Nanobody swaps against an ACB domain-containing protein from Clavicipitaceae

The site on this target, an ACB domain-containing protein from Clavicipitaceae, poses a problem of mixed chemistry. Its helices and loops set aromatic and aliphatic side chains among amides, hydroxyls and charges. A binder has to cover the greasy parts while leaving the polar groups either a partner or access to water.

Target sequence: MPAKPFTPTDNEAFNQAVAAANKFSDEGVQVSKDDQLRLYGLFKFSIGEEAPKGGLFDPTRRYMYDAYKKVVDEGKTVKEAQDEYVALVDKLKASGDKA

Starting nanobody (VHH) sequence: QVQLQESGGGLVQAGGSLRLSCAASERNIFILNYGWFRQGPGKEREFAAAIDLSDGSTYYADSVKGRFTISRDNDKNTVYLQMNSLKPDDTAVYYCAADRVYVPGNPYDPSDYNYWGQGTQVTVSS

All structures and changes in binding here come from a model's predictions, and none is measured. Residues are numbered sequentially along each chain, without an antibody numbering scheme. Each design makes one swap in the incumbent, the best nanobody so far.

1. I29F, in CDR1, leaves predicted binding about the same. The starting nanobody has no reliable placement on the target, so there are no old contacts to compare. The new phenylalanine rests against target Q36, but that contact brings no clear advantage, and the starting sequence remains the incumbent.

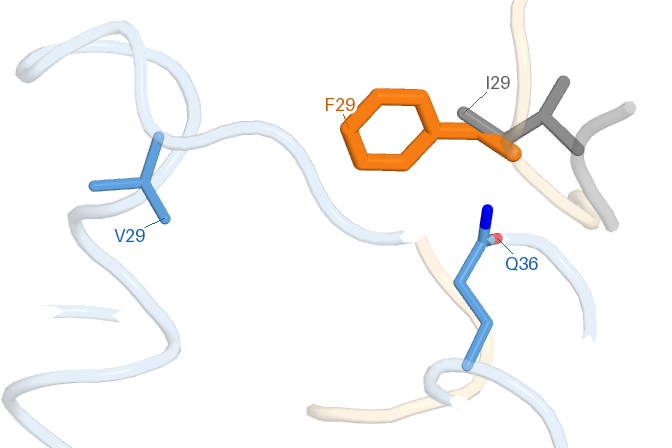
The I29F swap near target V29 and Q36, with the old side chain in gray, the new one in orange and target residues in blue. The close-ups each come from a single predicted structure, whose polar contacts are dashed; the text follows the consensus of the predictions, so the two can differ.

2. G105V, in CDR3, comes out behind in the prediction. Valine adds a branched side chain and restricts a backbone that glycine leaves flexible. Neither version is placed on the target with confidence, so contacts cannot explain the loss.

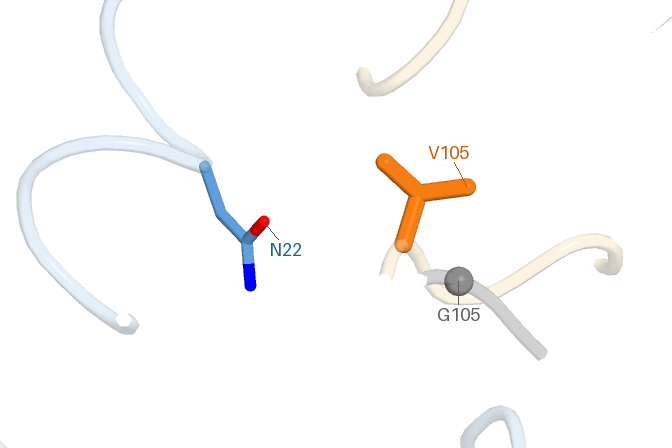
The G105V swap, with target N22.

3. V103M, also in CDR3, is predicted to diminish binding. A compact hydrophobic side chain gives way to a longer, more flexible one. The binding orientation stays uncertain, leaving no structural explanation, and valine is kept.

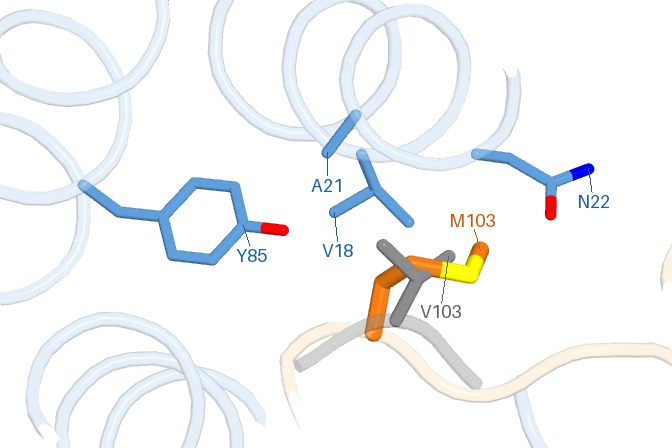
The V103M swap among target V18, A21, N22 and Y85.

4. N28Y, in CDR1, gives a predicted loss. Trading a small amide for a large aromatic ring offers more surface to bury, but the nanobody still finds no dependable position, and the cause of the loss is unclear.

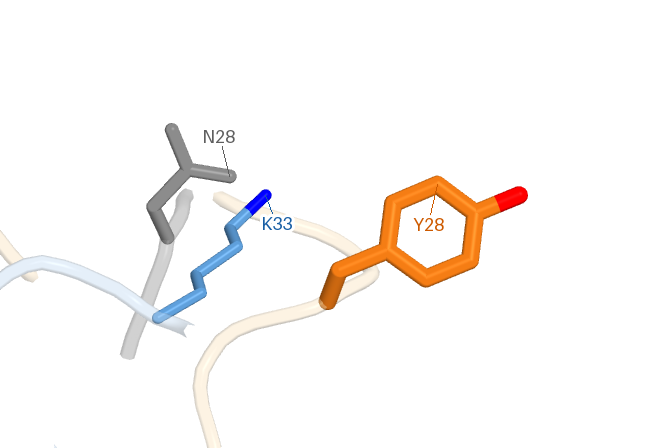
The N28Y swap near target K33, with the old binder laid onto the new pose.

5. F30I, in CDR1, comes out far ahead in the prediction. The complex now has a well-defined arrangement, in which binder I30 nestles against target K33, Q36 and L37 and its backbone forms a hydrogen bond to that same Q36. This helical patch offers a leucine and the carbon stems of two polar side chains, a surface that probably fits a branched aliphatic group better than a broad, flat ring. The F30I design becomes the incumbent.

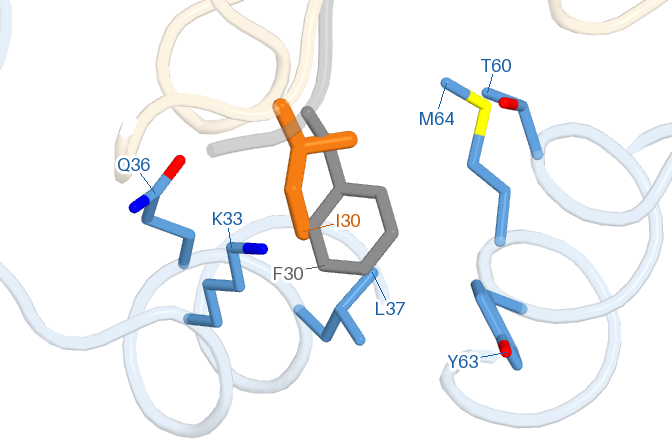
The F30I swap, with target K33, Q36, L37, T60, Y63 and M64.

6. G105V, now on the F30I background, is predicted to destabilize the complex. Glycine and valine alike only graze target K4, so the added carbons find little to cover. Binder Y102 gains contact with target A21, which does not account for a loss. The restriction of the CDR3 backbone may be unhelpful in this setting, and glycine stays.

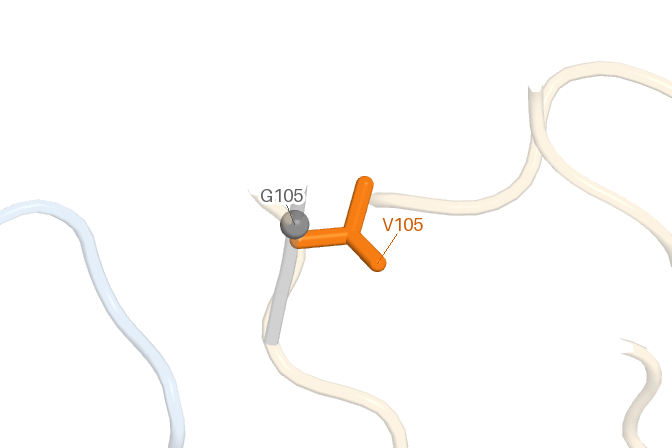
The G105V swap, with no target residue close enough to be drawn.

7. D55W, in CDR2, falls behind the incumbent in the prediction. The aspartate lies against target P52, and the much larger tryptophan reaches no additional partner. The swap plausibly gives up a well-solvated charge for a ring that this target loop cannot bury.

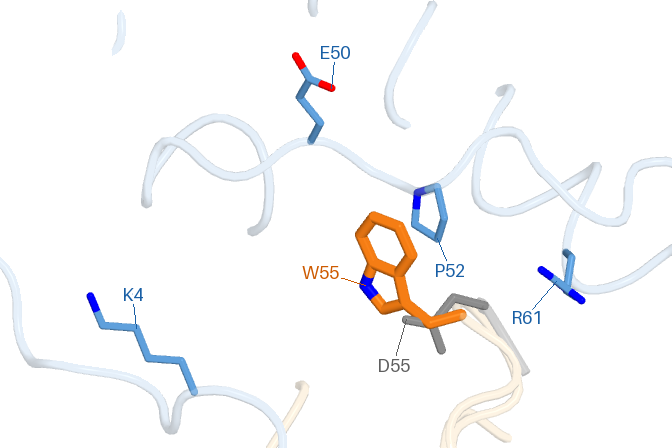
The D55W swap near target K4, E50, P52 and R61.

8. L32K, in CDR1, is predicted to boost binding. Lysine keeps the contact that leucine makes with target M64, as its long carbon chain allows, and its charge forms no salt bridge with the target. Elsewhere, binder S54 gains contact with target M64 and binder P104 with target F6 and V18, while binder V103 leaves target A21. The benefit may therefore come from better seating of the other loops. The incumbent is now F30I+L32K.

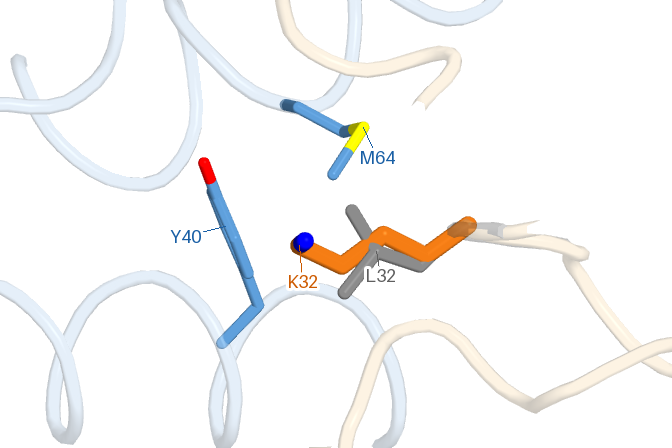
The L32K swap beside target Y40 and M64.

9. I29F, made this time in F30I+L32K, brings a large predicted loss. The isoleucine only brushes target Q36, and the phenylalanine has similarly faint contact with target K33 and Q36. Meanwhile binder Y115 loses its hydrogen bond to target S25. A ring that makes no difference in the poorly placed starting nanobody seems to disturb an established interface while adding little packing of its own.

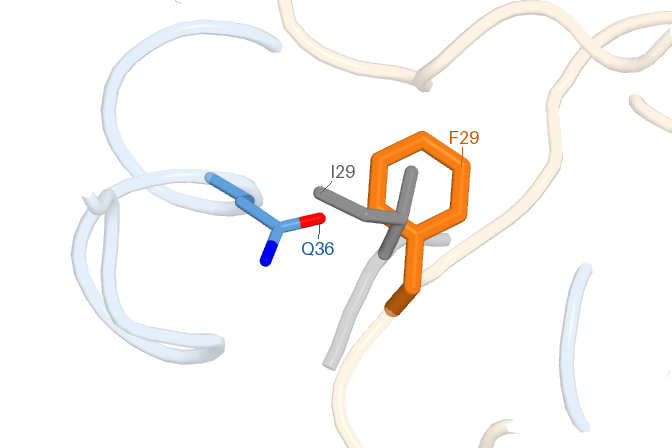
The I29F swap, with target Q36.

10. I30N, in CDR1, is predicted to destabilize the complex severely. With isoleucine, this position covers target K33, Q36 and L37 and makes a backbone hydrogen bond. With asparagine, the nanobody can no longer be placed reliably. Asparagine is roughly similar in size but polar, so this result and the original phenylalanine together suggest that the patch needs both hydrophobicity and a suitable shape.

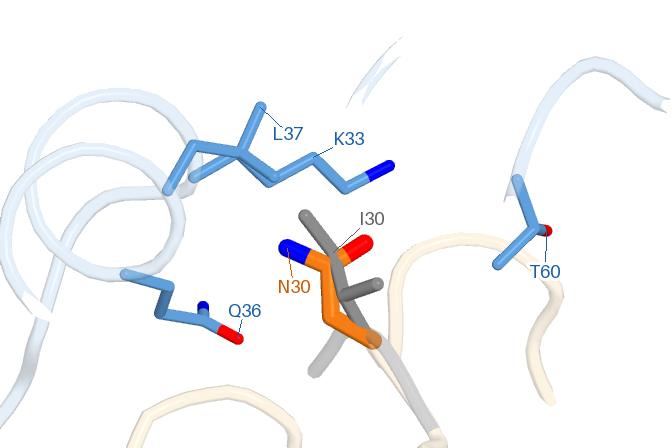
The I30N swap near target K33, Q36, L37 and T60, with the variant laid onto the earlier design's pose.

11. G105V, made in F30I+L32K, comes out ahead in the prediction. Either residue merely skims target P5, and the contact changes lie elsewhere. Binder K32 now meets target Y40, and the backbones of binder S54 and D55 form hydrogen bonds to target R61, although binder R100 loses its bond to target S25. Valine probably acts indirectly, through the shape of CDR3 and the seating of the nanobody. Only L32K separates this design from design 6, so the effect of valine depends on that swap. F30I+L32K+G105V becomes the incumbent.

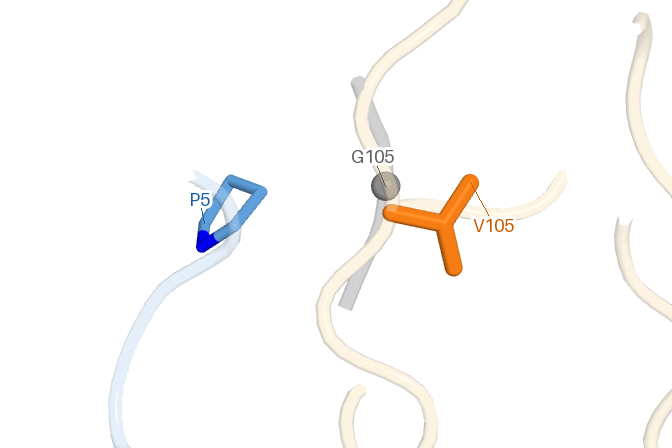
The G105V swap beside target P5.

12. D55V, in CDR2, is predicted to diminish binding sharply. Valine still lies against target P52, but the backbone hydrogen bond from this position to target R61 disappears. A new backbone bond from binder L53 to that arginine, and contact between binder Y102 and target V31, do not compensate. Both a large and a small hydrophobic replacement have now lost ground, which suggests that aspartate's polarity or its influence on loop shape matters.

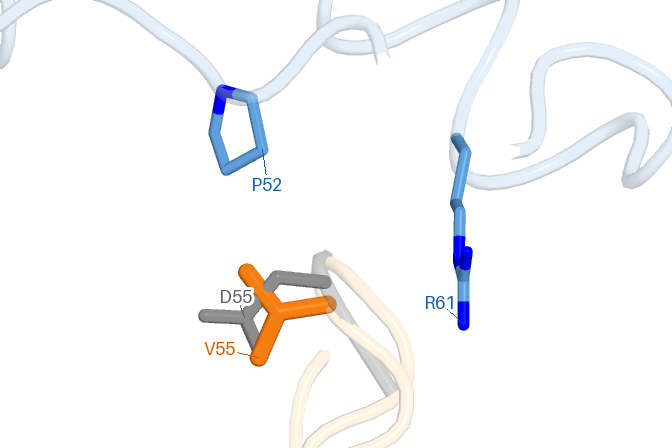
The D55V swap, with target P52 and R61.

13. V105F, in CDR3, comes out far behind in the prediction. Valine's glancing contact with target P5 gives way to equally marginal ones with target A3 and K4, and neighboring binder P104 loses its packing against target P5. Hydrogen bonds appear from the binder L53 backbone to target R61 and from binder R100 to target S25, without rescuing the design. The ring may shift the loop while finding no pocket for itself.

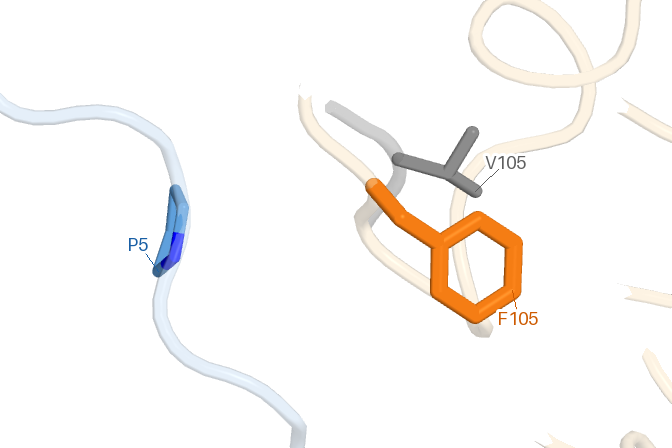
The V105F swap near target P5.

14. P104I, in CDR3, results in a predicted loss. Proline sits in a hydrophobic cluster formed by target P5, F6, V18 and F43. Isoleucine keeps only the phenylalanines and adds a backbone hydrogen bond to target N22. Binder Y102 also gains target V31, while binder N114 loses its hydrogen bond to target S25. Proline's compact ring and constrained backbone appear to suit this cluster in a way that hydrophobicity alone does not.

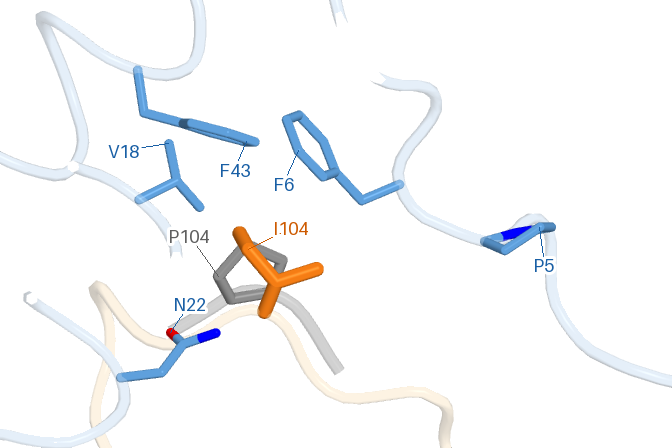
The P104I swap among target P5, F6, V18, N22 and F43.

15. S54D, in CDR2, comes out about level in the prediction. Serine's backbone hydrogen bond to target R61 is replaced by packing and a hydrogen bond with target Y40 and a salt bridge with target K44, but the new carboxylate also lies near the negative charge of target E49. Binder L53 gains a backbone bond to target R61 and contact with target M64, while binder D55 loses its hold on target P52 and R61. The gains and costs seem to cancel, and the incumbent keeps serine.

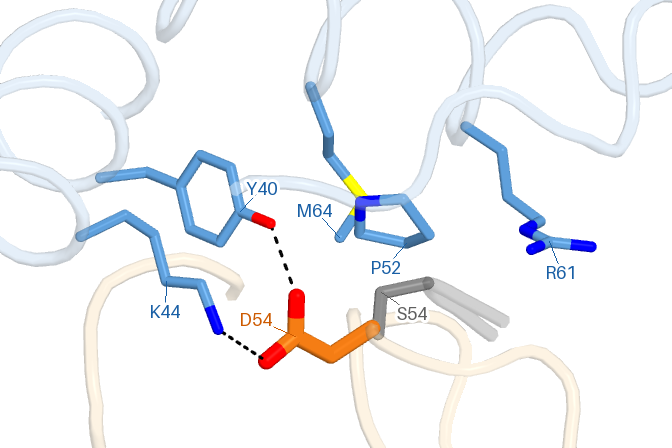
The S54D swap, with target Y40, K44, P52, R61 and M64.

16. L53S, in CDR2, produces a large predicted loss. Leucine makes only light contact with target T60 and R61. Serine takes up a backbone hydrogen bond to target R61 as binder D55 loses its own, and binder R100 and Y102 gain contact with target S25 and V31, respectively. These exchanges do not readily explain so large a drop. Leucine's bulk may help support the binder's own loops.

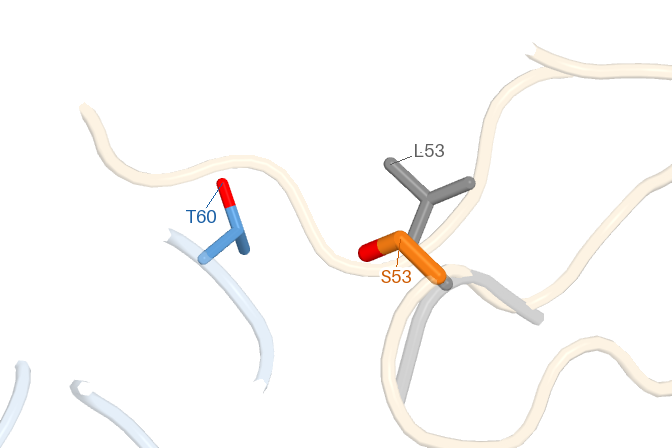
The L53S swap beside target T60.

17. D112G, in CDR3, is predicted to destabilize the complex greatly. Aspartate scarcely reaches target P5, and glycine scarcely reaches target A3. Farther away, binder S54 and D55 lose their backbone hydrogen bonds to target R61, and binder N114 loses its bond to target S25, against which binder R100 now rests. The spread of these changes suggests that aspartate helps maintain a CDR3 shape on which the wider interface depends.

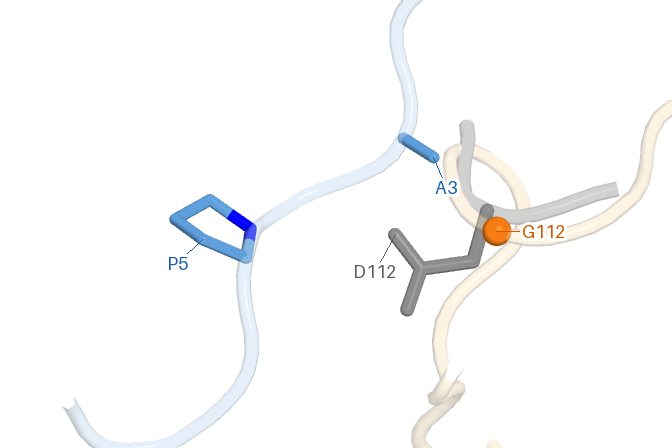
The D112G swap near target A3 and P5.

The best design overall is design 11, F30I+L32K+G105V, which has a confidently modelled interface and comes out far ahead of the starting nanobody in the prediction.

Final sequence: QVQLQESGGGLVQAGGSLRLSCAASERNIIIKNYGWFRQGPGKEREFAAAIDLSDGSTYYADSVKGRFTISRDNDKNTVYLQMNSLKPDDTAVYYCAADRVYVPVNPYDPSDYNYWGQGTQVTVSS

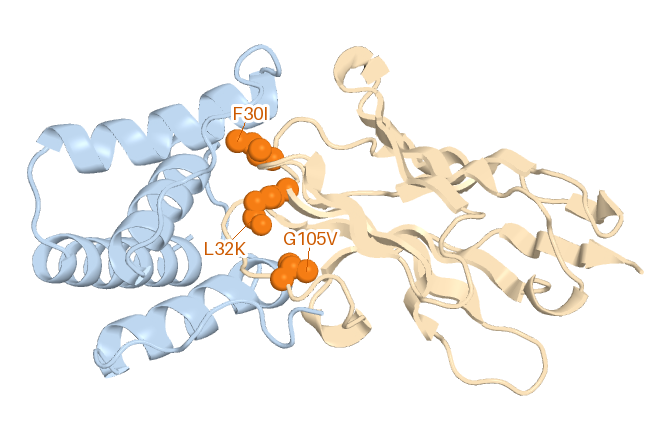
The whole final complex, with the target in pale blue, the binder in pale orange and the side chains changed by F30I+L32K+G105V as orange spheres.

Against this target, the predictions most clearly favor a branched aliphatic side chain at binder position 30, where isoleucine covers target K33, Q36 and L37 and does far better than phenylalanine or asparagine. They also favor lysine at binder position 32, against target Y40 and M64, and proline at binder position 104, against target P5, F6, V18 and F43. Binder V101 and Y102 add packing around target Q36. Polar contacts complete the modelled interface: the CDR2 backbone bonds to target R61, binder N114 and Y115 bond to target S25, and binder framework residue R72 pairs with target D58. No swap tests binder R72, V101, Y102, N114 or Y115, so their roles rest on the modelled contacts alone.

Around these contacts, the predictions favor keeping binder I29, L53, D55 and D112, even though their side chains touch little of the target. Valine at binder position 105 is favored only once binder K32 accompanies I30. The things to avoid are aromatic bulk at binder positions 29, 55 and 105, a polar amide at 30, hydrophobic replacement of the aspartate at 55, and cutting back the side chains at 53 or 112.